Side-chain replacements in an antibody Fv directed at SdhE

The target was the FAD assembly factor SdhE from Xanthomonadales.

Target sequence: MSNTPLARLRWRCRRGTKELDALYGWWLENRYPDADADTQQAFEELLDVQDPDLWDWTIGRGEAPRADWRAIIDVIRAQHRL

Starting Fv, numbered sequentially along each chain: VH: DVQLQESGPSLVKPSQTLSLTCSVTGDSITNGYWSWIRKFPGNRLEYMGYVYSDGITDYNPSLKSRISITRDTSKNQYYLDLNSVTTEDTATYYCANTSNGYWGQGTLVTVSA VL: DIVLTQSPATLSVTPGNSVSLSCRASQSVLAYLHWYQQKSHESPRLLIKYAKKLESGIPSRFSGSGSGTDFTLSINSVETEDFGMYFCQQDYSDPYTFGGGTKLEIK

All structures and binding outcomes described here were computational predictions, not measurements.

The first mutant carried heavy-chain Y33->F, in CDR-H1, where the tyrosine lay against target N3, T4 and P5. The replacement was predicted to impair binding, and the starting design remained the current lead. The mutant could not be placed reliably on the target. Since only a hydroxyl was removed, that group may have mattered, although it had no evident hydrogen bond to the target.

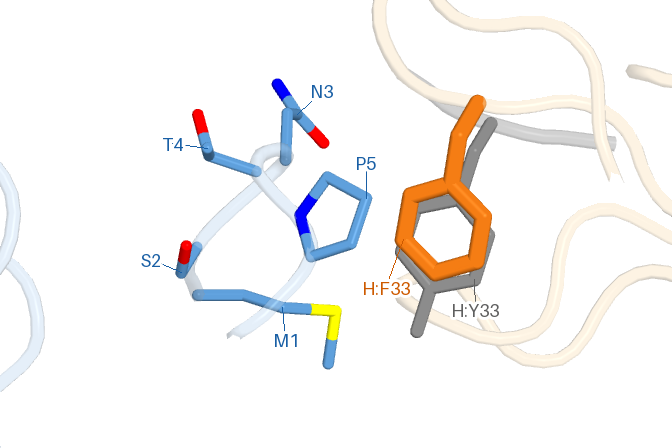
Heavy-chain Y33->F beside target N3, T4 and P5, with the old side chain gray, the new one orange and target residues blue. The close-ups each come from a single predicted structure, whose polar contacts are dashed; the text follows the consensus of the predictions, so the two can differ.

Heavy-chain D58->V removed a CDR-H2 charge that had no stable contact with the target. For predicted binding, this was beneficial, and the mutant became the current lead. Valine made no stable contact either. Elsewhere, light-chain Y32 gained contact with target Y32, while heavy-chain I56 lost a backbone hydrogen bond to target R8, and heavy-chain S99 and light-chain H34 lost contact with target M1. These shifts did not explain the gain.

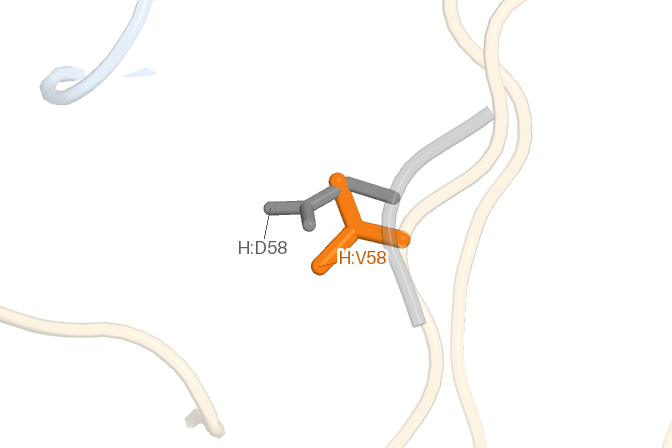
Heavy-chain D58->V, with no target residue near enough to draw.

Light-chain Y32->F altered a CDR-L1 ring that touched target L6, Y32 and P33 and hydrogen-bonded to the backbone of target L28. With it in the sequence, predicted affinity was higher, and it was carried forward. Phenylalanine gave up the hydrogen bond and rested against target L6, E29 and P33, while light-chain Y92 gained packing against target E29. This partly nonpolar patch seemed to value the ring more than its hydroxyl.

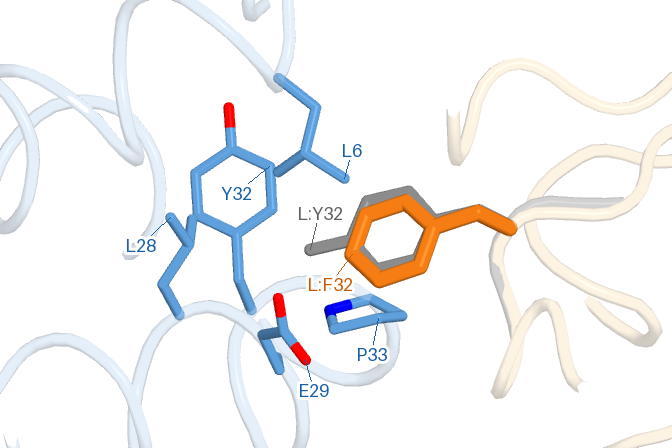
Light-chain Y32->F among target L6, L28, E29, Y32 and P33.

Heavy-chain I56->W enlarged a CDR-H2 residue that only grazed target R8. It made little difference to computed binding and was not retained. Tryptophan reached both P5 and R8 of the target, so the site appeared to have room for bulk without rewarding it.

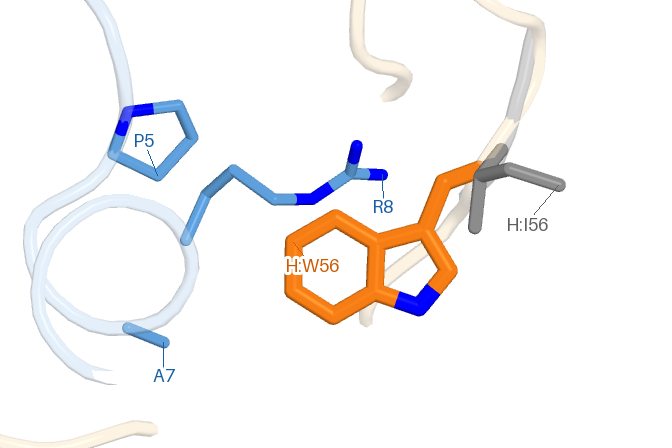
Heavy-chain I56->W near target P5, A7 and R8.

Light-chain Y50->L replaced a CDR-L2 ring that rested on target P33. For modelled binding, this was very harmful, and tyrosine was kept. No dependable arrangement of the complex emerged. Aromatic faces stack well against proline, and the branched leucine presumably could not reproduce that fit.

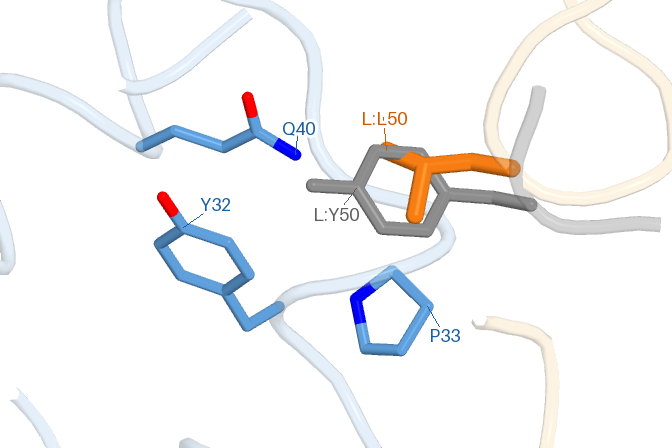
Light-chain Y50->L near target Y32, P33 and Q40.

Light-chain L30->P changed a CDR-L1 residue that leaned on target E29. Once it was introduced, computed affinity rose, and the mutant became the current lead. Proline only brushed E29, and light-chain F32 lost its packing against that residue. Reduced contact did not account for the result, but proline may have stiffened the loop in a suitable shape.

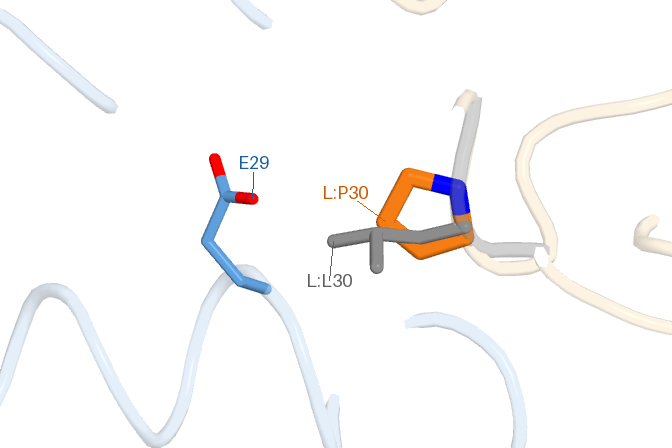
Light-chain L30->P beside target E29.

Light-chain D91->S removed a CDR-L3 carboxylate in marginal contact with target M1 and L6. It was predicted to improve binding and joined the current lead. Serine retained only a faint contact with L6. A small neutral residue may have been easier to accommodate than a charge beside these hydrophobic side chains.

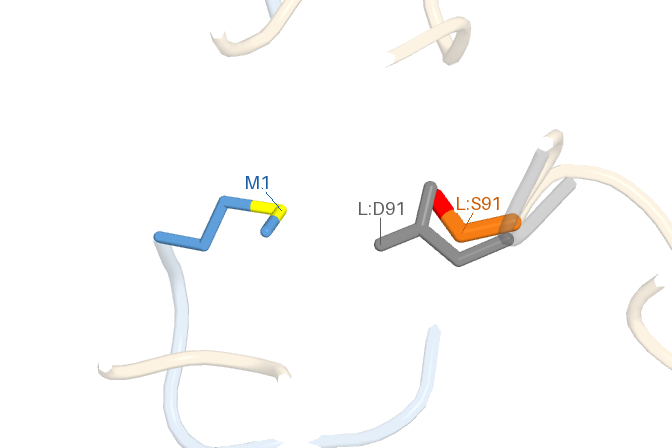
Light-chain D91->S near target M1.

Light-chain Y92->L altered a CDR-L3 residue that lay against target L6 and E29, hydrogen-bonded to E29 and formed a backbone hydrogen bond with target R10. For predicted binding, it was highly detrimental, and it was discarded. Leucine preserved the L6 and R10 interactions but neither of those with E29, although light-chain P30 now pressed against that glutamate. Heavy-chain Y33 also lost target T4, and light-chain Y50 lost its hydrogen bond to the target S2 backbone. Tyrosine's reach and hydroxyl were probably what secured E29.

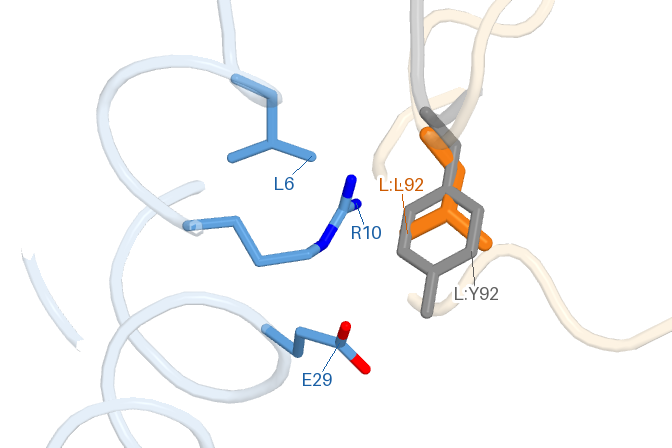
Light-chain Y92->L with target L6, R10 and E29.

Heavy-chain G32->V added a side chain in CDR-H1, where glycine scarcely met target N3. With this replacement, expected affinity was much lower, so glycine stayed. Valine made fuller contact with N3, but heavy-chain Y33 lost target T4, and heavy-chain S99 lost both its packing and its backbone hydrogen bond with target M1. The added bulk apparently displaced the target's N-terminal segment.

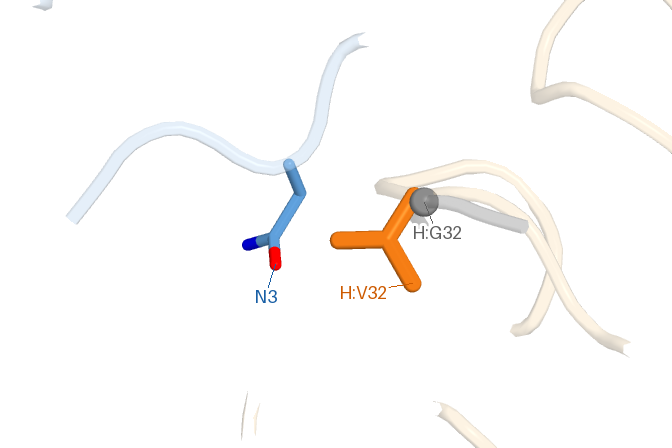
Heavy-chain G32->V beside target N3.

Heavy-chain S99->Y enlarged a CDR-H3 residue that touched target M1, shared a backbone-to-backbone hydrogen bond with it and hydrogen-bonded to target N3. It was expected to weaken binding severely, and the current lead stood. Tyrosine merely rested against N3. Heavy-chain N100 lost its own hydrogen bond to N3, heavy-chain Y33 lost target T4, and light-chain H34 lost target M1. The ring was likely too large for this closely fitted site.

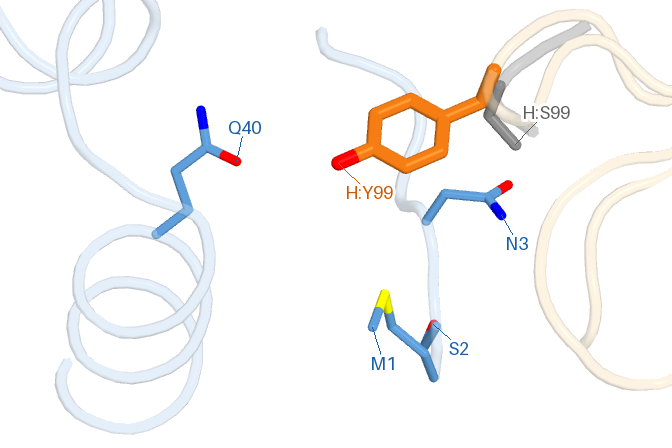
Heavy-chain S99->Y with target M1, S2, N3 and Q40.

Heavy-chain D54->W replaced the CDR-H2 aspartate that formed a salt bridge with target R8. For computed binding, this was strongly unfavorable, and it was not adopted. The resulting complex was too uncertain to interpret. Loss of the charge pair was a plausible cause, though tryptophan's bulk may have contributed.

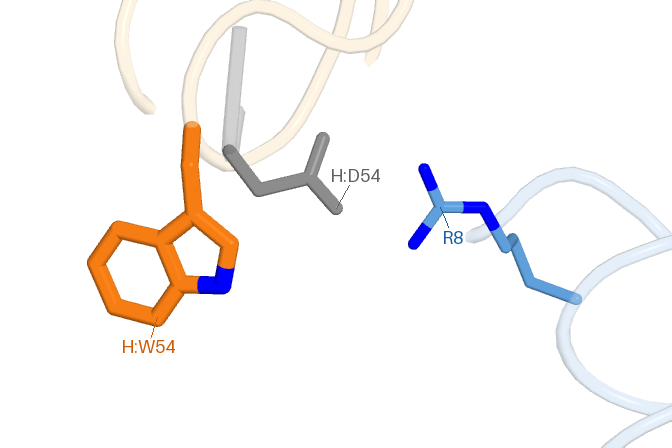
Heavy-chain D54->W near target R8, overlaid on the earlier design's pose.

Light-chain F32->L returned to the CDR-L1 ring lying against target L6, E29 and P33. Once leucine was present, predicted affinity fell sharply, and phenylalanine was retained. The mutant had no well-defined position on the target. Since tyrosine and phenylalanine both fared better, the site seemed to need a flat aromatic surface rather than hydrophobicity alone.

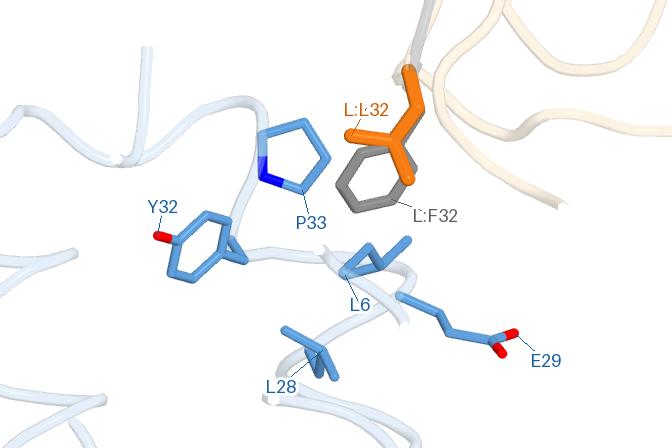
Light-chain F32->L among target L6, L28, E29, Y32 and P33, overlaid on the earlier design's pose.

Heavy-chain Y52->N shortened a CDR-H2 side chain that spanned target T4, P5 and R8. It was predicted to impair binding greatly and was set aside. No trustworthy placement was obtained. A small polar amide presumably could not cover the proline and the arginine side chain as the ring had.

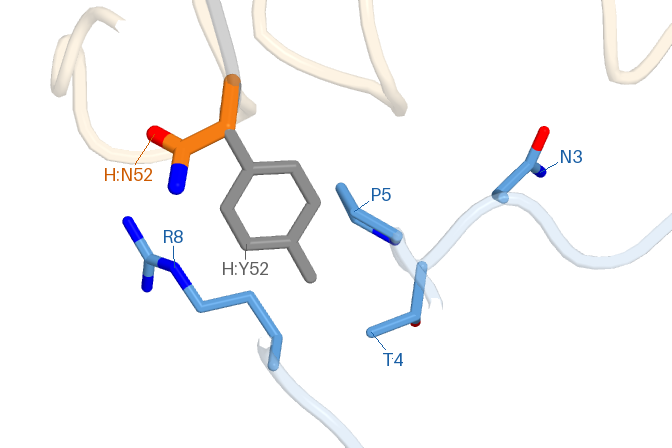
Heavy-chain Y52->N near target N3, T4, P5 and R8, overlaid on the earlier design's pose.

Heavy-chain S99->T added a methyl group to the serine that engaged target M1 and N3. For modelled binding, it was harmful, and serine remained. Threonine touched target S2 and N3 but lost the M1 packing and both hydrogen bonds. Together with the tyrosine mutant, this suggested that even slight enlargement disturbed the local geometry.

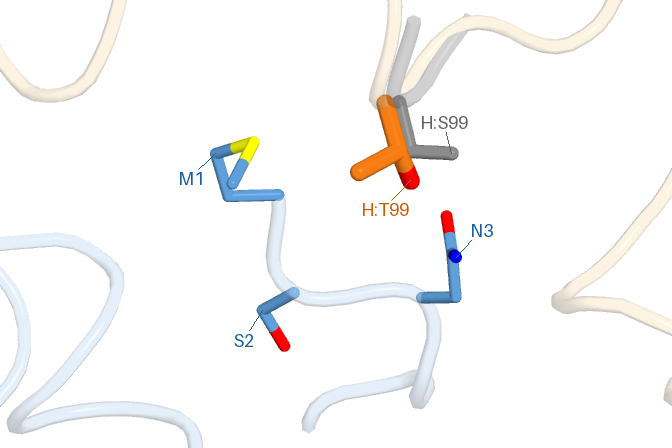
Heavy-chain S99->T beside target M1, S2 and N3.

Light-chain S91->I placed a branched hydrophobic residue where serine lightly touched target L6. With it in place, expected affinity was lower, and the current lead was unchanged. Isoleucine made no better contact with L6, while heavy-chain S99 and light-chain H34 lost their hold on target M1. As serine outperformed both aspartate and isoleucine, small size and neutrality seemed to matter together.

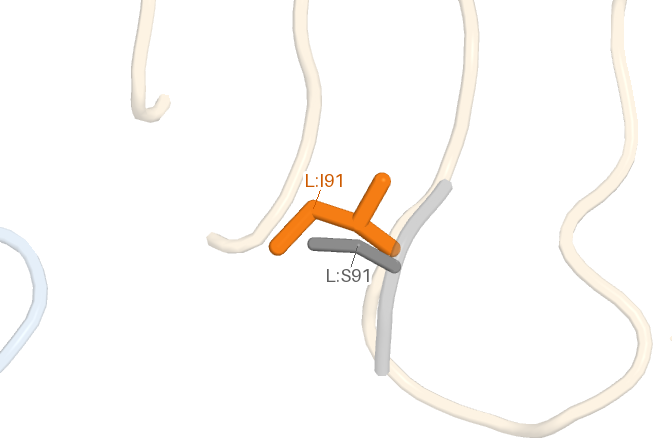
Light-chain S91->I, with no target residue near enough to draw.

The best design combined heavy-chain D58->V with light-chain L30->P/Y32->F/D91->S. It had a confidently modelled interface and was predicted to bind far better than the starting Fv.

Final sequence: VH: DVQLQESGPSLVKPSQTLSLTCSVTGDSITNGYWSWIRKFPGNRLEYMGYVYSDGITVYNPSLKSRISITRDTSKNQYYLDLNSVTTEDTATYYCANTSNGYWGQGTLVTVSA VL: DIVLTQSPATLSVTPGNSVSLSCRASQSVPAFLHWYQQKSHESPRLLIKYAKKLESGIPSRFSGSGSGTDFTLSINSVETEDFGMYFCQQSYSDPYTFGGGTKLEIK

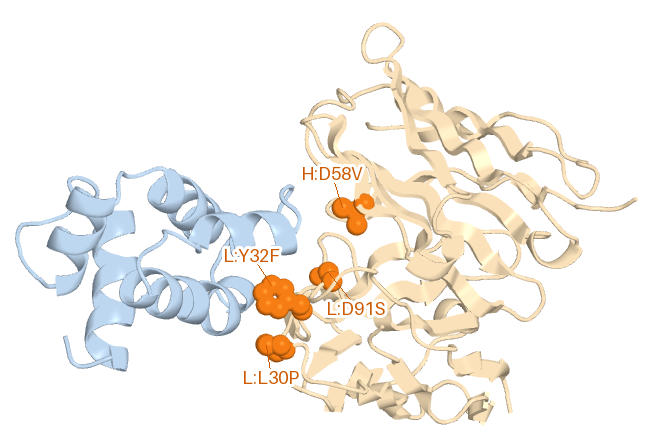
The final complex, with the target pale blue, the binder pale orange and side chains differing from the start as orange spheres.

Overall, the predictions favored aromatic rings over the target's two interface prolines: heavy-chain Y33 and Y52 around P5, and light-chain F32 and Y50 around P33. They also favored specific polar partners, with heavy-chain D54 for target R8 and light-chain Y92 for target E29. Light-chain K52 paired with target D34, and light-chain K53 bonded to the neighboring target backbone, though neither lysine was varied.

Near the target's N terminus, small residues were preferred: heavy-chain G32, light-chain S91 and heavy-chain S99, which joined heavy-chain N100 in hydrogen bonding to target N3. At the periphery, heavy-chain V58 and light-chain P30 were favored for reasons the contacts left unclear. The changes to avoid, by these predictions, were exchanging interface rings for leucine or asparagine, removing the heavy-chain Y33 hydroxyl, giving up the salt bridge to target R8, and crowding target M1 and N3.